The target is an archaeal FeoA family protein.

Target sequence: MNSCGSISGGGLPLAFLLEGEEGNVVEVRGGRGLAQRLSEMGLTPSTKVLVLRSCPQGPMLISFRGSRIALGRGITMKILVSRLEGP

Starting minibinder sequence: QPNINEENMVVIIDKETGKIYAFEEGEPPKPISLKEFKKLMKKLGLLKILKEMEEFYEEKKKKQ

The structures and the direction of every change in binding are computed predictions, not confirmed by measurement.

The first design is E7T/V11E/Y21L, and its predicted affinity falls sharply from that of the starting parent. In the parent, binder E7 and V11 make backbone hydrogen bonds, the former to target G74 and I75 and the latter to target A70, while binder Y21 rests on target M41. The variant cannot be placed reliably on the target, so no single swap can be blamed.

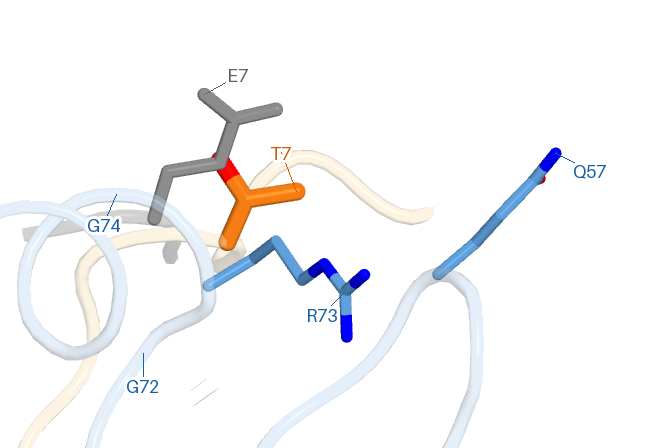
E7T, with the old side chain in gray, the new one in orange, and target Q57, G72, R73 and G74 in blue. Here and below, any dashes link polar atoms that lie close in one sampled model; some don't hold up in repeat predictions, and the text doesn't count them.

The E6P/E52D variant gains predicted affinity. In the binder's second helix, D52 keeps the salt bridge to target R53 and adds contact with target L61, so the shorter acid may sit more snugly. Binder P6, in a loop, only grazes the target, as the glutamate did, though it could stiffen the chain. Either may help, and both are carried forward.

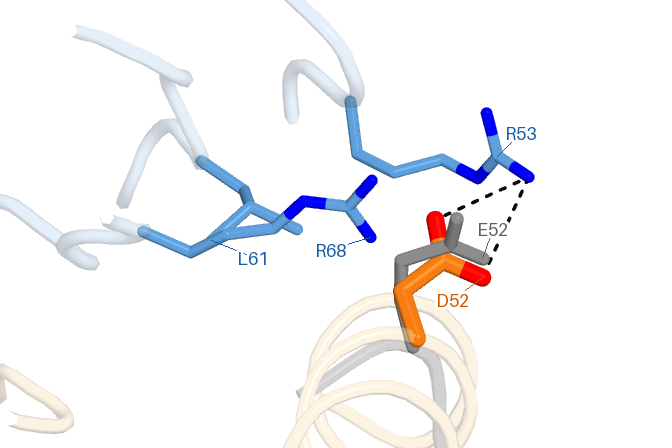
E52D beside target R53, L61 and R68.

P2L/I12F looks like a better binder than the parent in the model. Binder position 2 has no lasting contact before or after. On the binder's first strand, F12 keeps the isoleucine's contacts with target M41, F64 and I69 and also reaches S67. Fuller coverage of this largely hydrophobic patch is the likelier explanation, and both swaps join the parent.

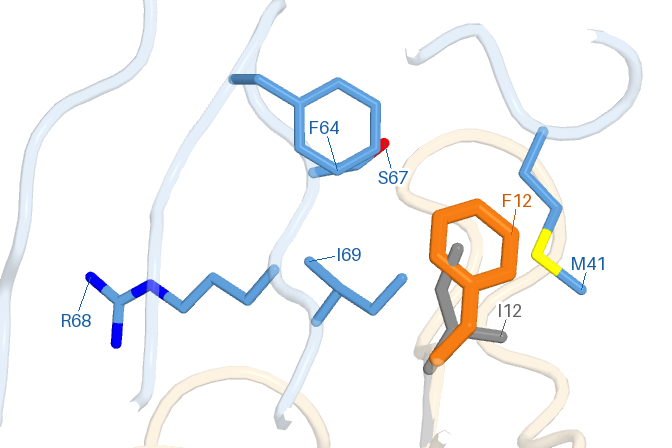
I12F among target M41, F64, S67, R68 and I69.

Following E7V/V11Y/D52E, computed affinity decreases steeply, and the parent stands. Binder V7 and Y11 still make backbone hydrogen bonds, and E52 forms salt bridges with both target R53 and R68. But the tyrosine now presses on target A70, while binder M9, V10 and F12 lose target P59, I69 and F64, respectively. The bulky ring may be unseating its strand.

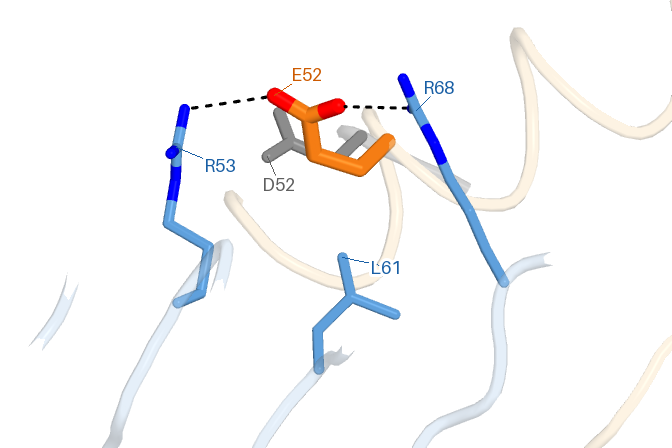
D52E beside target R53, L61 and R68.

The F12R/I13M variant is predicted to lose a great deal of affinity. Binder M13 keeps the backbone bond to target R68, but R12 gives up target F64 and S67, and binder K15 loses its hydrogen bond to that serine. A charged group is probably a poor substitute for a ring on this nonpolar surface.

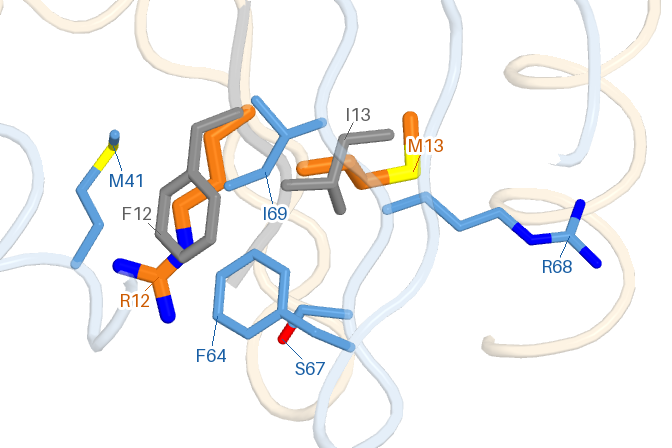
F12R/I13M with target M41, F64, S67, R68 and I69.

E25D/E27G is modelled as a worse binder than the parent. In this binder loop, D25 retains the salt bridge to target K78 and G27 the backbone bond to target R37. The shorter acid, however, no longer bonds to the backbone of target G31, and lies against target I75 instead of K78. Farther off, binder F12 slips away from target F64 and S67, which may add to the cost.

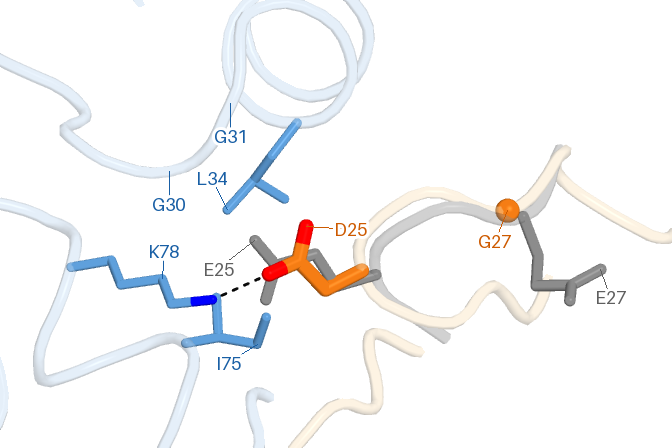
E25D/E27G with target G30, G31, L34, I75 and K78.

With P6K/V10M, predicted affinity is about maintained. Binder K6 settles against target P59, which the proline only brushed, and binder M10 keeps target L71 while trading I69 for L34 and I75. Position 10 seems to tolerate a longer hydrophobic side chain, but neither swap is kept.

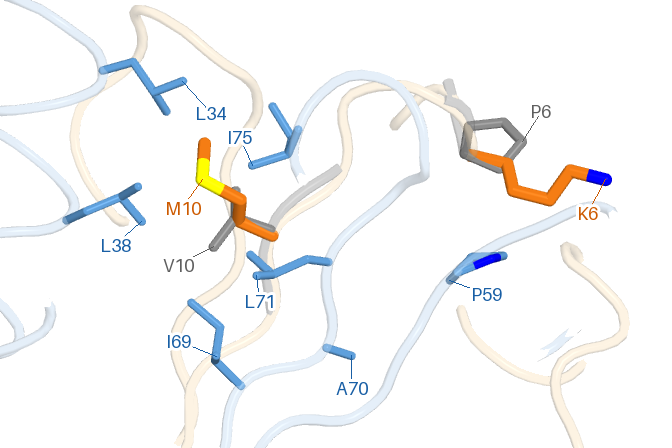
P6K/V10M with target L34, P59, I69, L71 and I75.

The V11S/L46M/I49M variant loses much of its computed affinity. The local changes are modest: binder S11 still bonds to target A70, M46 still meets target P59, and M49 exchanges target P59 for S54. Yet binder M9, V10 and F12 shed the same contacts as in the design containing V11Y. Valine favors a strand conformation, so its removal may be the common cause, although the methionines could contribute.

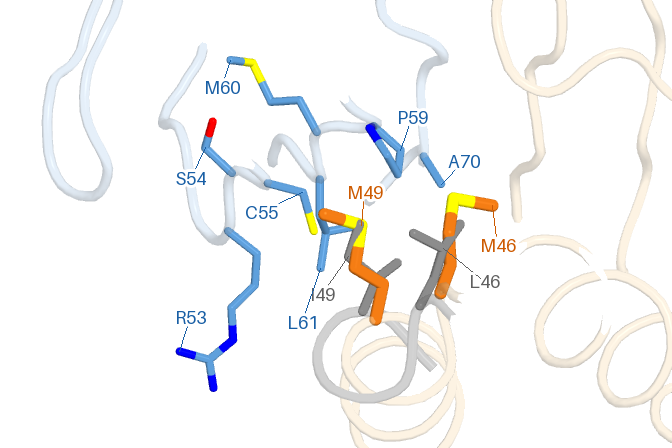
L46M/I49M with target R53, S54, C55, P59, M60 and L61.

N8I/V10D looks like a far worse binder than the parent in the prediction. Binder N8 only skims target I75, whereas V10 nestles against target I69 and L71. There is no trustworthy bound structure for the variant, but burying a carboxylate between those aliphatic side chains would plausibly be costly.

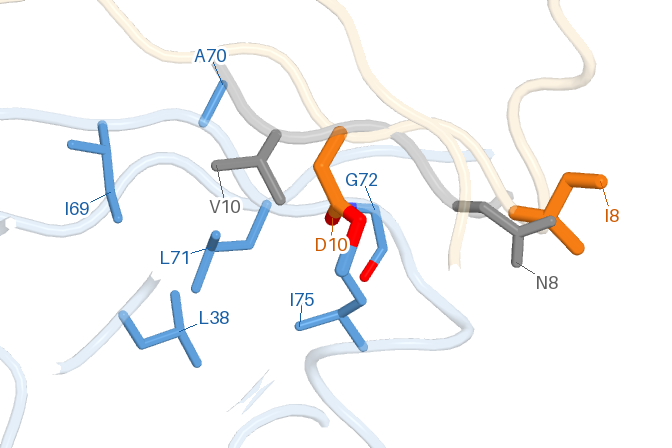
N8I/V10D with target L38, I69, L71 and I75.

After G18L/G26W, predicted affinity increases, and this becomes the parent. Binder position 18 stays clear of the target, and position 26 goes from a glancing contact with target R32 to one with R37. Elsewhere, binder E25 trades its bond to target G31 for a backbone bond to R37, and binder F56 reaches target G66. The benefit may be indirect, perhaps from replacing flexible glycines.

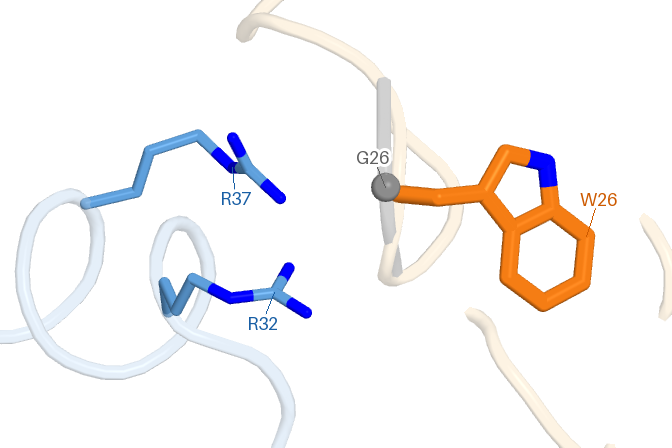
G26W near target R32 and R37.

The K43R/E55K/K60E variant gains affinity in the model, and all three swaps are carried forward. They lie in the binder's helices, and none of the new side chains holds a contact with the target; the old K60 merely brushed target G66. Binder M53 picks up target A70 while some other contacts disappear, so the contacts do not really explain the gain.

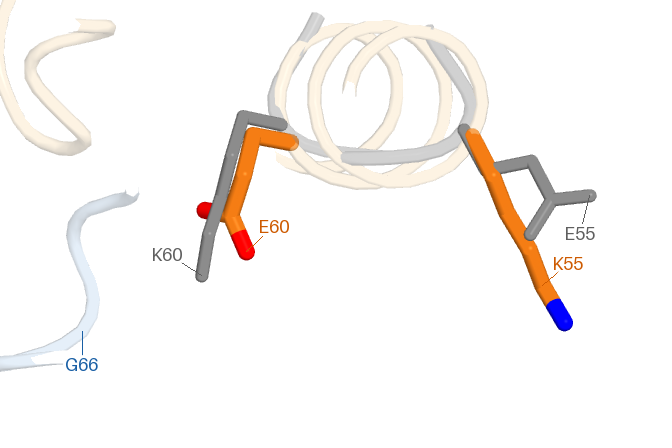
E55K/K60E with target G66.

Following F12L/F56I, expected affinity drops far below the parent's. Binder L12 still touches target M41, F64 and I69 but misses S67. In the binder's second helix, F56 had covered target G66, S67 and R68, and isoleucine reaches only R68. Both swaps withdraw a ring from the same stretch of target, and their costs cannot be separated.

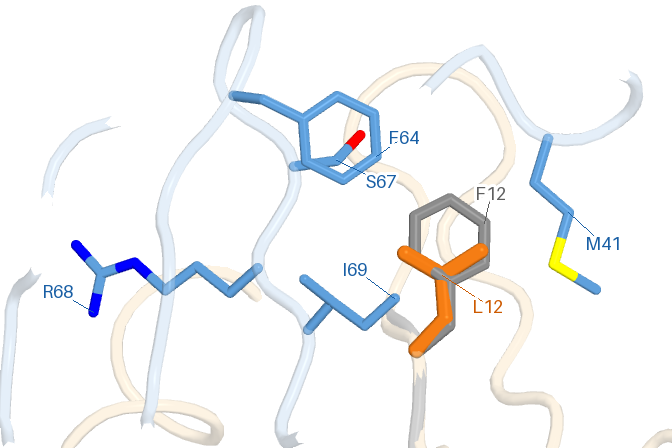
F12L among target M41, F64, S67, R68 and I69.

The E7M/F56I variant suffers a large predicted loss of affinity. Binder M7 preserves the backbone bond to target G74 and adds contact with R73, though it lacks the negative charge that might suit that arginine. Binder I56 holds only target S67. Reduced coverage at position 56 is again a suspect, but it has not been tested alone.

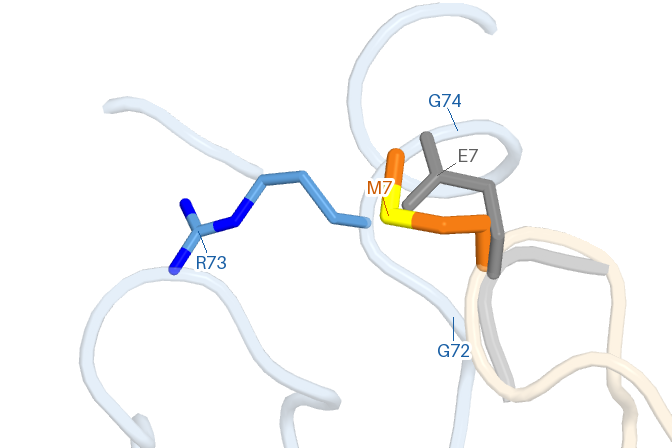
E7M beside target G72, R73 and G74.

K48Y/M53Y is modelled as a much worse binder than the parent. Binder Y48 keeps target R53 and adds both contact with C55 and a hydrogen bond to the P59 backbone. Binder Y53, however, loses the methionine's hold on target L61, R68 and A70, and binder I49 leaves target R53 and C55. A flexible methionine probably fits where a rigid tyrosine cannot.

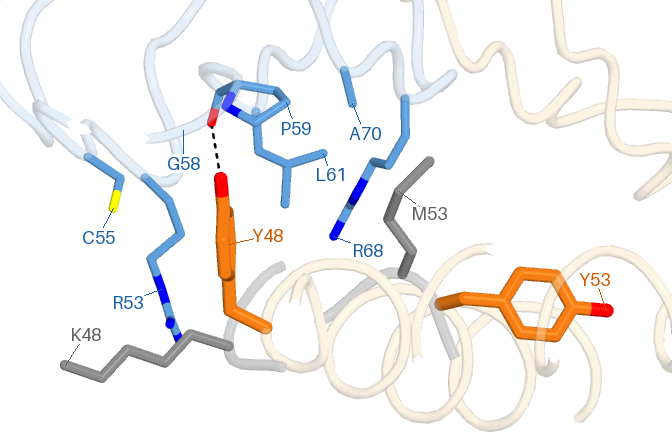
K48Y/M53Y with target R53, C55, P59, L61, R68 and A70.

With Y21R/E25K/F56I, computed affinity decreases greatly. Binder Y21 has only marginal contact with target M41 in the parent, but E25 pairs with target K78, so a lysine there would face a like charge. The ring at binder position 56 is also gone. These remain chemical guesses, because the variant finds no dependable placement on the target.

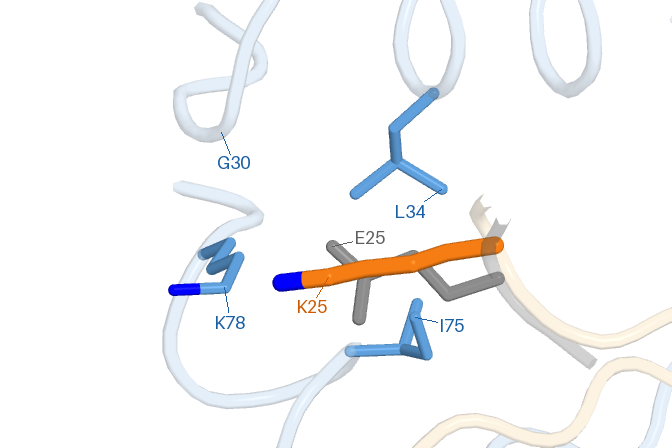
E25K with target G30, L34, I75 and K78.

The F12A/E25P variant loses predicted affinity. Binder A12 reaches only target I69, and P25 stays against target L34 and I75 but forfeits the K78 salt bridge and the backbone bond to R37. Binder V10 takes up contact with target M41, which may cushion the loss of the ring.

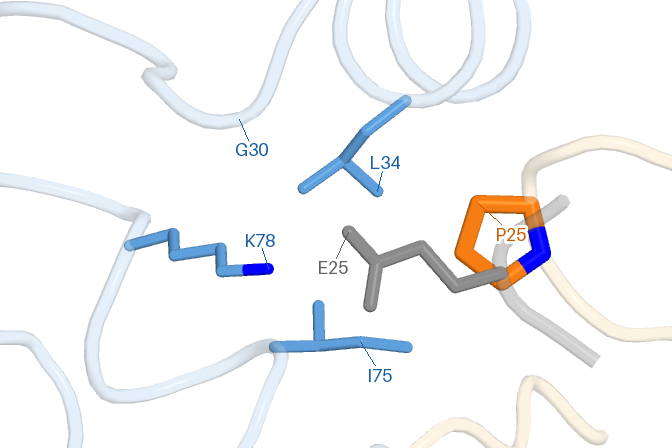
E25P with target G30, L34, I75 and K78.

P6M/F12W/F56V looks, by prediction, like a far weaker binder than the parent. Binder M6 gains a firmer contact with target P59, but W12, despite its size, loses target F64 and S67, and V56 retains only target R68. Binder K15 also lets go of target S67. Tryptophan may be too large for its site and valine too small, leaving that serine unattended.

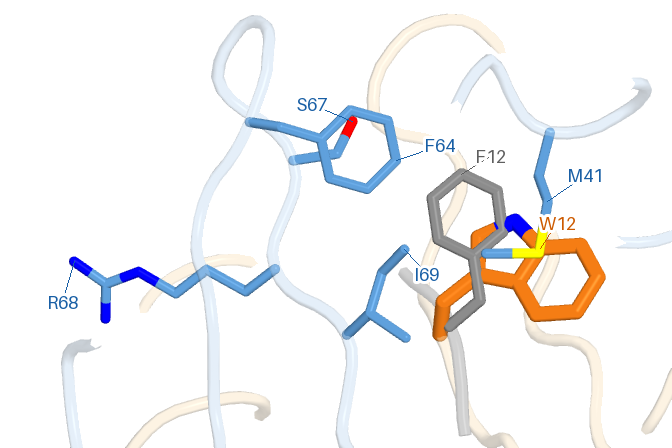
F12W among target M41, F64, S67, R68 and I69.

After I13V/E27H/L46D, modelled affinity falls heavily. Binder V13 and H27 preserve the backbone bonds to target R68 and R37, respectively. Binder D46 moves from target P59 to C55, and binder M9 loses both target P59 and A70. Placing a charge in the nonpolar cluster around that proline is the most plausible cause.

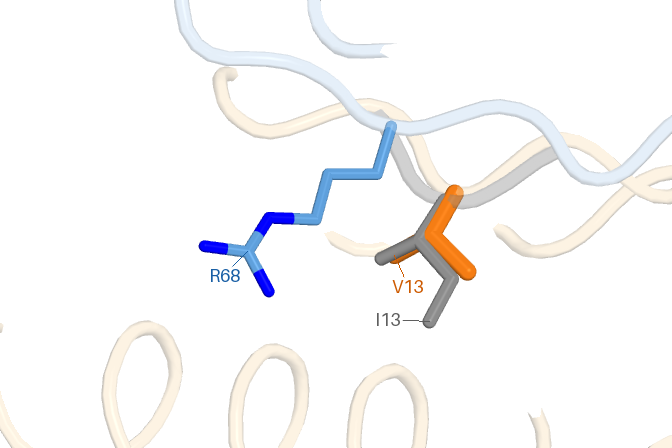
I13V beside target R68.

The best design overall is the parent established by K43R/E55K/K60E, which carries P2L/E6P/I12F/G18L/G26W/K43R/E52D/E55K/K60E relative to the start. It is predicted to bind far better than the starting minibinder, with a confidently modelled interface.

Final sequence: QLNINPENMVVFIDKETLKIYAFEEWEPPKPISLKEFKKLMKRLGLLKILKDMEKFYEEEKKKQ

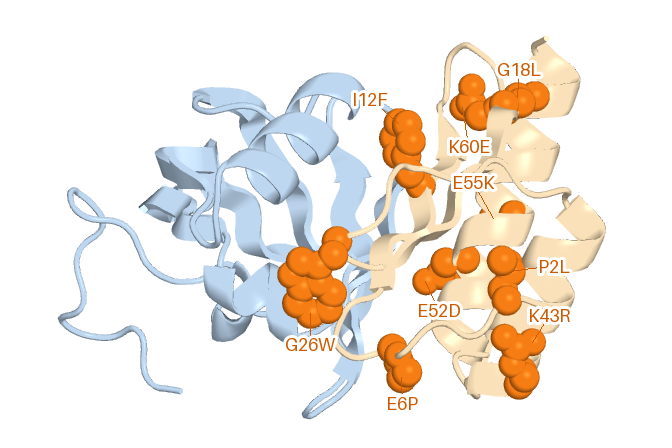
The final complex, with the target in pale blue, the binder in pale orange, and side chains that differ from the start as orange spheres.

The predictions favor a binder that lays a strand along the target's own, with backbone hydrogen bonds from binder E7, M9, V11 and I13 to target G74, G72, A70 and R68, respectively. Around that pairing they favor hydrophobic side chains: valine or methionine at binder position 10 against target L71, phenylalanine at 12 over target M41, F64 and I69, and binder M9, L46, I49 and M53 across the surface formed by target P59, L61 and A70. Binder F56 and K15 cover target G66 and S67. Acids suit the flanking basic residues, with binder E25 facing target K78 and binder D52 facing target R53.

Because the swaps always come in groups, the preferences at single positions are inferences. With that caution, the predictions argue against charge at binder positions 10, 12 and 46, against shortening or removing the acid at 25, and against tyrosine at 53. Every design that replaces binder E7, V11, F12 or F56 also fares worse, so these are best kept, even where the modelled contact runs only through the backbone.